# Fitting a helical minibinder to translation initiation factor IF-3

A glutamine in a loop near the N terminus of bacterial translation initiation factor IF-3 occupies a distinctive place: both helices of a 63-residue minibinder are modelled against it.

Target sequence: MSAIAAQEPRLNGEIRVSECRLIGYDGVQMGIFSTREALRIAETEGLDLVEIAPNANPPVCRIMDYGKFKYDQAIRAKQARKNQTKVEIKEMKFRPKIDIGDYTTKKKHVLRFLADGAKVKITIMFRGREMAHPEQGLSILERLADDLKDVAVIESAPKMEGRNMHMMIAPLPSAAKKAPKGQAKESDKVEE

Starting binder sequence: DEEFNKLAMDLFEFRQKLQEIFYETAEEKGLSPKEIERRFKKLMKFLDEEEKKEIKEFEKKNQ

The predicted pose of the binder on its target:
């Protein structure tokens, strides 16, 4: 069972495809290589072969120092957490009658904002006769909240404000919400 | 091309960041391992489809 562990990319001997589109250490595309040949190149340079886009045809692999990549990624994540008092709020606007393609594209943008640690204000913009049907906007916000429930929480419930209905969502490790749980010590919550 | 390489790396990093947030969210909600696995499969299916779509769209533009 590949259980709870995050799905790590395949490296080196773990790569199962026979051919790949190879990107070199310097970021230059080297063309189509057999995986065996790509691995030999990476090993000769003392680096890793990493399958970075497994769903491409052929899959894309890159030669990199994966340990350094992970280290640099962790540093950026740590810096983002240190800046938690400076929270970015992004806004994404929808219309009540949005088609599935546009909805999906905007949902992808929201996911990117959440992945970067931002809160997102989702705004439904009503025009003219659309204001007679607020339930259409609410259904979009409810659908979006359900679609994003695995990576975000609702910080502010949907509410109508003028000609707009909006909702605020945030990625879960928001500092403002951690204090009441048992992990926080009472002494840490002194009256400051 | 540099544009393609940048797209591939961007998708790669996005996938990793979103997985990290997923597990943090699942931990905070106290989800069971079975529920986590079910939701994770859905997330990964979405990410796989988006990767395919974005790469195909890029390749179409450069035909």
């Amino acid at each position: 069972m590949s259980a709870i562990a995050a799905q790590e990319p395949r490296l080196n001997g773990e790569i199962r495809v026979s051919e790949c589109r190879l990107i070199g250490y310097d970021g230059v595309q080297m063309g189509i290589f057999s995986t065996r040949e790509a691995l030999r190149i990476a090993e000769t340079e003392g680096l890793d072969l990493v399958e970075i886009a497994p769903n491409a045809n052929p899959p894309v692999c890159r030669i990199m120092d994966y340990g350094k990549f992970k280290y640099d990624q962790a540093i950026r994540a740590k810096q983002a957490r240190k800046n938690q008092t400076k929270v970015e709020i992004k806004e994404m606007k929808f219309r009540p009658k949005i088609d599935i393609g546009d909805y999906t594209t905007k949902k992808k943008h929201v996911l990117r904002f959440l992945a970067d640690g931002a809160k997102v204000k989702i705004t439904i913009m009503f025009r003219g006769r659309e204001m007679a049907h607020p339930e259409q906007g609410l259904s979009i916000l409810e659908r979006l909240a359900d679609d994003l429930k695995d990576v975000a929480v609702i910080e502010s419930a949907p509410k109508m404000e003028g000609r707009n209905m909006h909702m605020m969502i945030a990625p879960l490790p928001s500092a403002a919400k951690k204090a009441p749980k048992g992990q926080a010590k009472e002494s840490d919550k002194v009256e400051e | 091309d540099e544009e393609f390489n940048k797209l591939a790396m961007d998708l790669f990093e996005f996938r990793q960041k979103l997985q990290e947030i997923f597990y943090e969210t699942a931990e905070e909600k106290g989800l069971s391992p079975k529920e986590i696995e079910r939701r994770f499969k859905k997330l990964m299916k979405f990410l796989d489809e988006e990767e395919k779509k974005e790469i195909k769209e890029f390749e179409k533009k450069n035909q």

That glutamine is target Q7. The site also offers nonpolar surfaces around target I52, V60 and F69 and around target L111 and V151, along with charges such as target K108, R112 and D150. Each variant makes replacements in the binder, starting from the best design so far, and is compared with that design. Nothing here is measured in a laboratory: the structures and the calls on each effect are all computed predictions.

## K29E

Binder K29, in helix 1, hydrogen bonds to the backbone of target K149. When you put K29E into the binder, predicted affinity for the target falls. The glutamate only grazes target L172. It cannot donate the hydrogen bond that lysine did, which may explain the loss, and K29 stays.

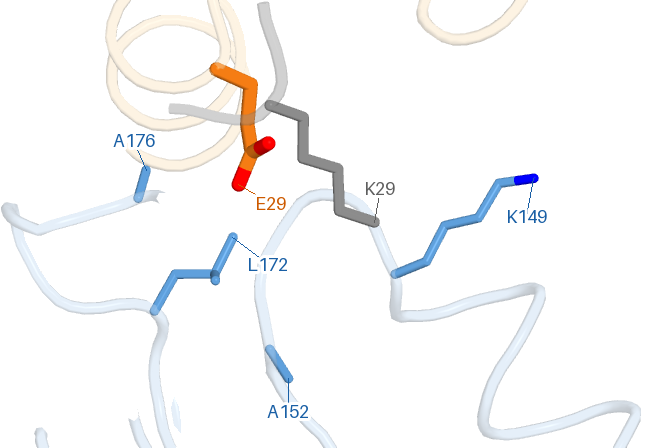
K29E near target K149 and L172, with the old side chain gray, the new one orange and target residues blue. The close-ups each come from a single predicted structure, whose polar contacts are dashed; the text follows the consensus of the predictions, so the two can differ.

## I36L+R39H

In helix 2, binder I36 has no consistent target partner, while R39 forms a salt bridge with target D150 and lies near the like charge of target K149. Here is the call for I36L+R39H: predicted binding is flat. L36 rests on target I4, and H39 hydrogen bonds to target D150. These contacts may offset the lost salt bridge. Neither replacement is kept.

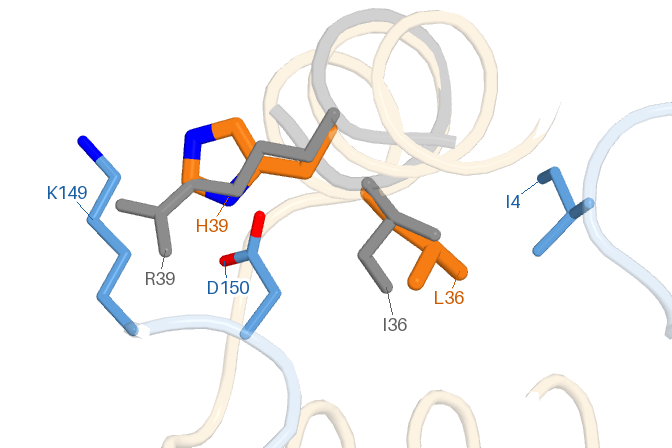
I36L and R39H with target I4, K149 and D150.

## F4L+E28D

In helix 1, binder F4 lies against target R21 and V60, and E28 against target L172. The binder bearing F4L+E28D is predicted to stick about as well as the best design so far. L4 retains only target R21, while D28 adds salt bridges to target K178 and K181. The changes may cancel, or both may matter little, and the starting design stands.

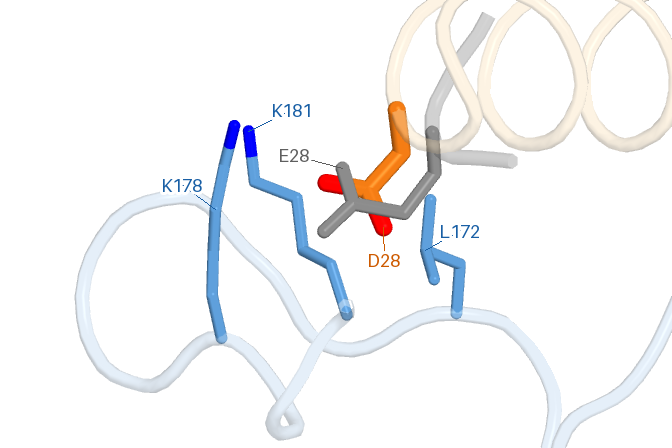
E28D with target L172, K178 and K181.

## A8V+Y23V

Also in helix 1, binder A8 scarcely reaches target I52 and V60, and Y23 covers target I4, A5 and A6. For the A8V+Y23V variant, computed binding is stronger than that of the best design so far. V8 now packs against target I52 and V60, while V23 keeps target I4 and A5. The extra methyl groups at position 8 plausibly fill a nonpolar gap, but neither replacement is tested alone, so the credit belongs to the pair. Both are carried forward.

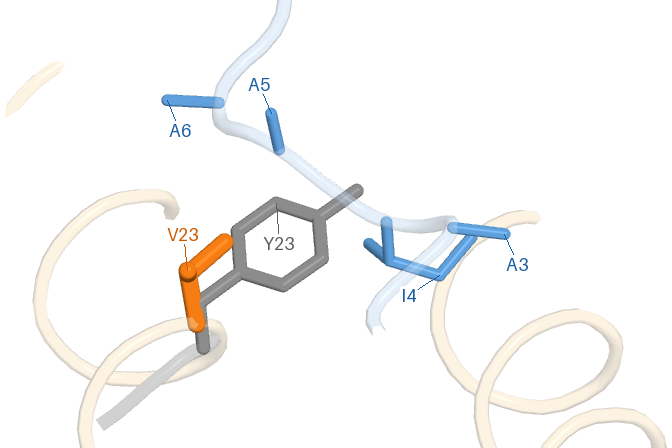
Y23V with target A3, I4, A5 and A6.

## L18S

Binder L18, midway along helix 1, sits against target L111 and V151. The outcome of L18S is a predicted loss of binding. Serine makes no lasting target contact, and binder Q16 loses its hydrogen bonds to target Y66 and Q73. A small polar group probably cannot cover this nonpolar patch, so leucine remains.

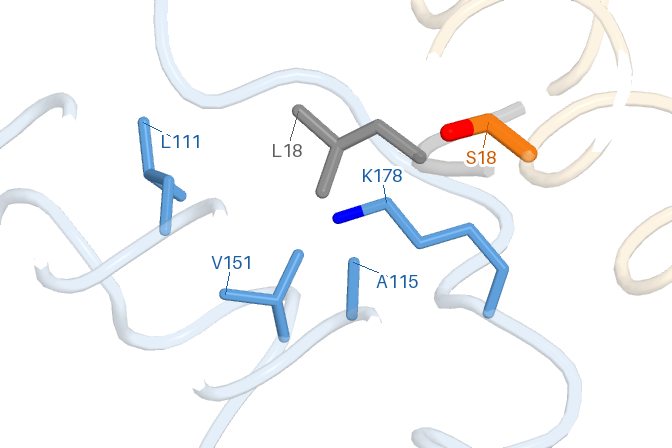
L18S with target L111, A115 and V151.

## E54Q

Binder E54, in helix 2, forms a salt bridge with target K108. When you put E54Q into the binder, modelled affinity falls. Glutamine has no stable target partner. Because it is nearly the same size as glutamate, the negative charge is probably what matters, and E54 is retained.

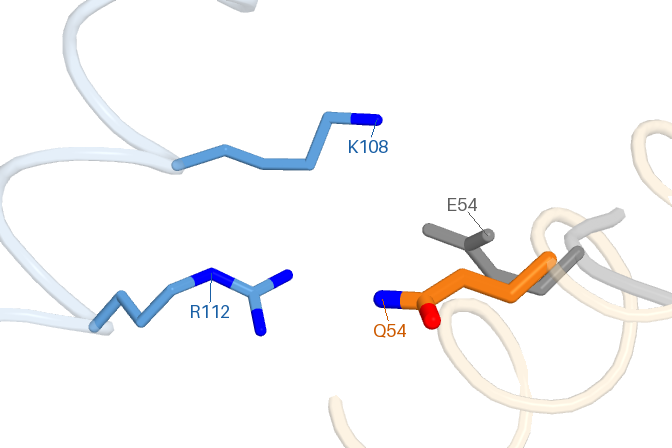
E54Q with target K108 and R112.

## F40D

In the best design so far, binder F40 in helix 2 leans on target I4. Here is the call for F40D: predicted binding is down. Aspartate merely brushes target Q7, and binder Q19 loses its packing with target A6. A short charged side chain seems a poor substitute for a ring beside isoleucine, and F40 stays.

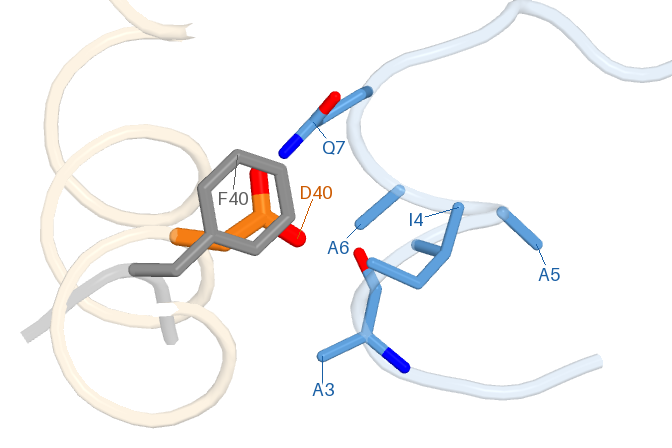
F40D with the target loop from A3 to Q7.

## F22L

Binder F22, in helix 1, contacts target I4 and D150. The binder bearing F22L is expected to stick less well than the best design so far. Leucine hardly reaches target D150, and binder K29 loses its hydrogen bond to the target K149 backbone. Nonpolar character alone seems insufficient without the reach of the ring. The replacement is dropped.

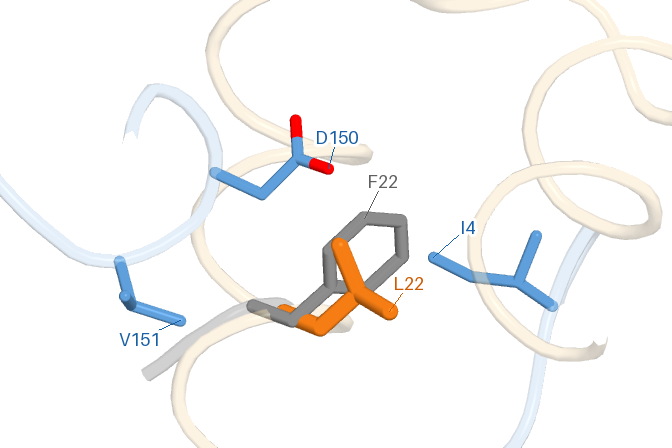
F22L with target I4, D150 and V151.

## F22L+E37R

Here F22L is joined by a replacement in helix 2, where binder E37, like F22, touches target I4. For the F22L+E37R variant, predicted binding is weaker than that of the best design so far. L22 again only skims target D150, and R37 finds no regular partner. Since F22L is unfavorable by itself, the arginine's own effect is unclear. Neither is kept.

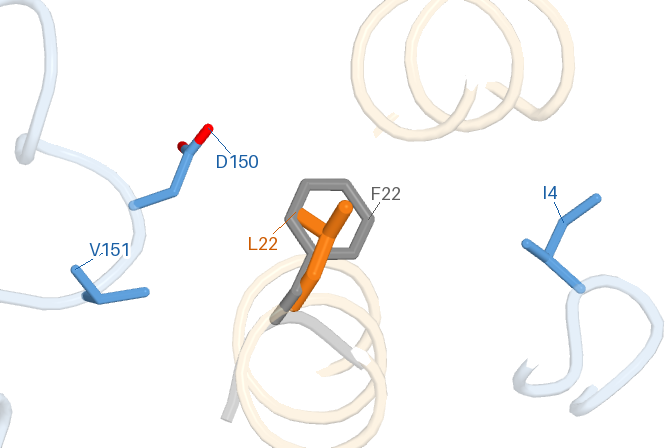
F22L in the paired variant, with target I4, D150 and V151.

## F14T

Binder F14, in helix 1, spreads over target L111, R112 and A115. The outcome of F14T is a predicted gain in binding. Threonine contacts only target R112. Elsewhere, binder F12 gains target Y66 and binder E24 gains target A175, though some other contacts disappear. The local contacts do not explain the gain; perhaps removing the ring lets the helix settle differently. F14T is carried forward with A8V+Y23V.

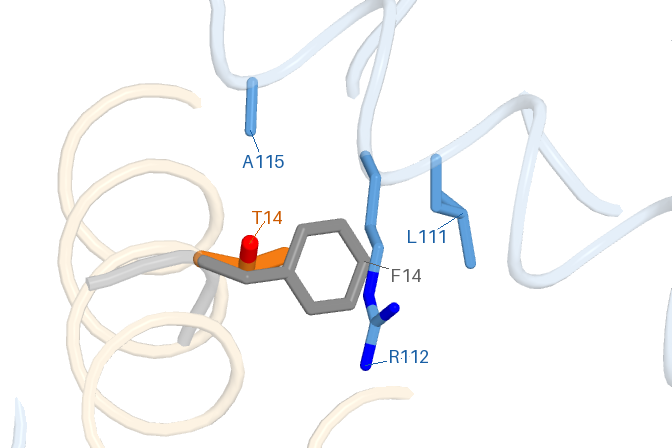
F14T with target L111, R112 and A115.

## M44N

Binder M44, in helix 2, lies against target Q7. When you put M44N into the binder, predicted affinity falls sharply. Asparagine makes no persistent contact, and binder V23, E24 and K29 also lose interactions. Although an amide could in principle hydrogen bond to glutamine, methionine's longer nonpolar chain appears to fit better, and it stays.

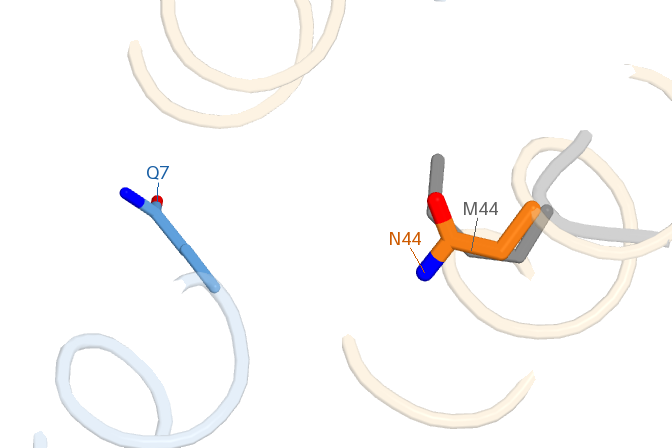
M44N with target Q7.

## I21R+E57Q

Binder I21 in helix 1 packs against target V151, whereas E57 in helix 2 has no settled partner. Here is the call for I21R+E57Q: computed binding is down. Binder R21 hydrogen bonds to the backbone of target L114 and A115, and Q57 to target T105 and the G101 backbone. These polar contacts may not repay the lost nonpolar packing on target V151. The pair is set aside.

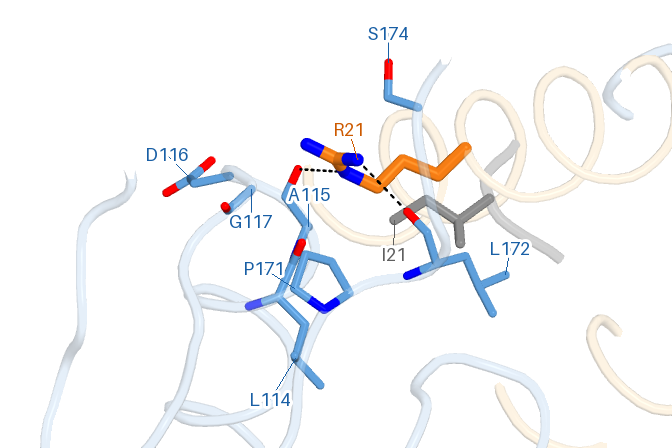
I21R with target L114, A115 and P171.

## N5D+F46L

Binder N5 in helix 1 touches target I23 and G27 and hydrogen bonds to target R62. Binder F46 in helix 2 nestles among target T104, K107, K108 and L111. The binder bearing N5D+F46L is predicted to stick far worse than the best design so far. D5 keeps its packing and forms a salt bridge with target R62, but L46 makes only glancing contacts. Loss of the ring is a plausible cause, although the effects are not separated. Neither replacement is kept.

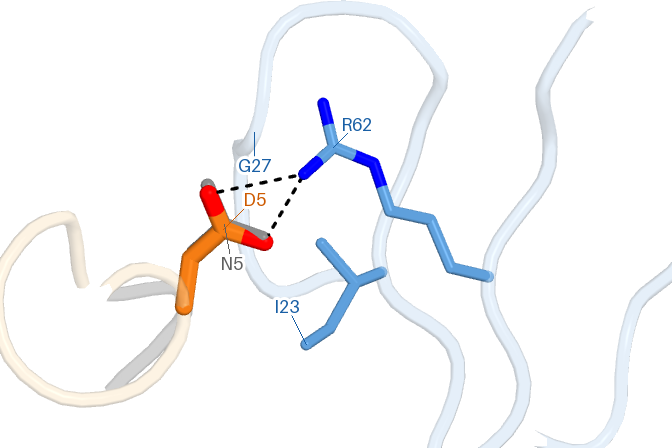
N5D with target I23, G27 and R62.

## I21R

Binder I21, the partner of target V151, is now replaced alone. For the I21R variant, modelled binding is weaker than that of the best design so far. Arginine only brushes the target around A115 and P171. This replacement thus lowers predicted binding even without E57Q, probably by giving up a compact nonpolar contact. Isoleucine remains.

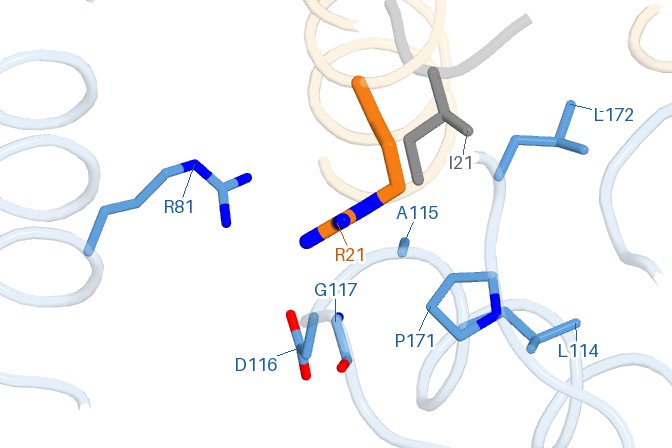
I21R with target L114, A115, D116, P171 and L172.

## F22L with T14 in place

F22L returns in the design that carries F14T, where binder F22 rests on target D150. The outcome of F22L is a large predicted loss of binding. Leucine holds no steady contact, and distant packing also lapses, including binder V8 with target V60 and binder F12 with target Y66. The ring may help seat the whole helix, and it is retained.

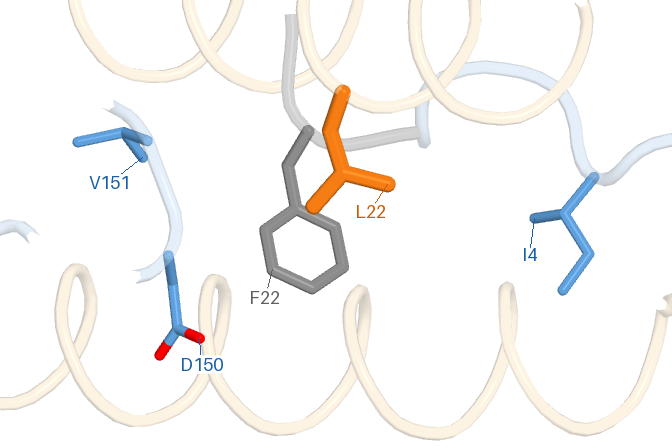
F22L in the T14 design, with target I4, D150 and V151.

## E57Q

Binder E57, late in helix 2, makes no regular contact with the target. When you put E57Q alone into the binder, predicted affinity holds. Glutamine is equally unengaged, so its hydrogen bonds in the I21R+E57Q variant do not recur. The position seems peripheral, and the replacement is not adopted.

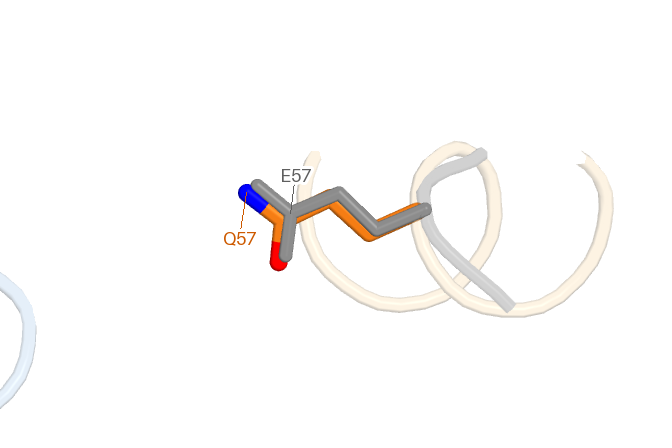
E57Q, with no target residue close enough to be drawn.

## D48N

Binder D48, in helix 2, packs against and hydrogen bonds to target N55. Here is the call for D48N: predicted binding is flat. Asparagine preserves both interactions, which suggests that this neutral partner needs no charge, unlike the lysine facing binder E54. D48 stays.

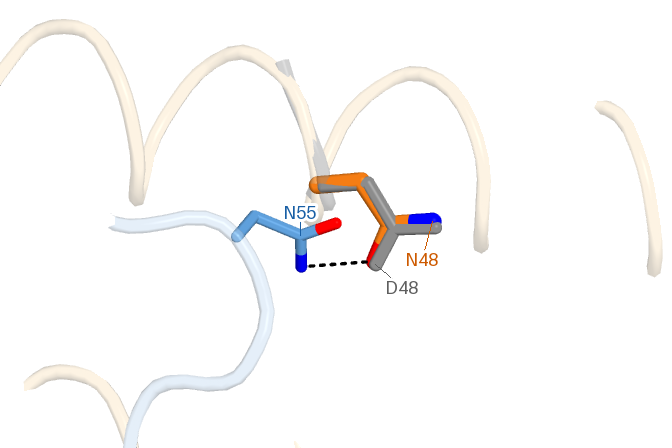
D48N with target N55.

## L11E

Binder L11, in helix 1, makes only faint contact with target R112. The binder bearing L11E is expected to stick far worse than the best design so far. Yet glutamate forms a salt bridge with target R112 and packs against target K108, so its own contacts do not explain the result. Binder F4, N5 and M9 all lose packing, hinting that a charge here disturbs how the helix sits. The replacement is dropped.

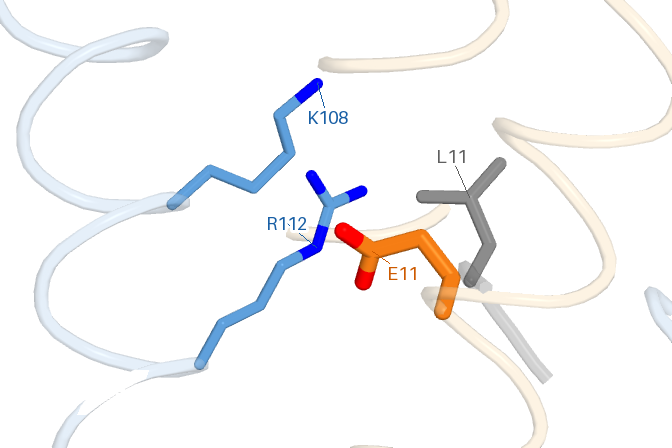
L11E with target K108 and R112.

## The resulting design

The best design overall carries A8V+F14T+Y23V. It is predicted to bind far better than the starting design, and its interface is modelled with confidence.

Final binder sequence: DEEFNKLVMDLFETRQKLQEIFVETAEEKGLSPKEIERRFKKLMKFLDEEEKKEIKEFEKKNQ

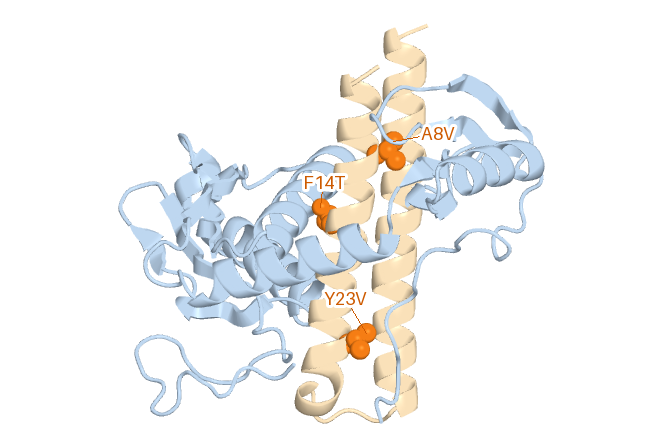
The final complex, with the target pale blue, the binder pale orange and the side chains of A8V, F14T and Y23V as orange spheres.

## What IF-3 asks of a binder

The predictions favor nonpolar side chains of the appropriate size. On helix 1, these are leucine at 18 and isoleucine at 21 near target V151, and phenylalanine at 22 against target D150. Valines at 8 and 23 are favored as a pair, and threonine is preferred to phenylalanine at 14. Binder M9 and F12 cover the surface around target F69, although neither is varied.

On helix 2, the predictions favor F40 and M44 against the loop bearing target I4 and Q7. Binder F46 against the helix bearing target L111 probably belongs with them, though that evidence comes from a paired replacement. The charges worth keeping are binder K29, near target K149 and D150, and binder E54, opposite target K108. Binder positions 48 and 57 accept either an acid or its amide.

The predictions disfavor shrinking F22 to leucine, putting short polar side chains at 18, 40 or 44, and placing glutamate at 11 or arginine at 21. On this surface, a new salt bridge or hydrogen bond is not expected to improve binding when it comes at the cost of well-fitted packing.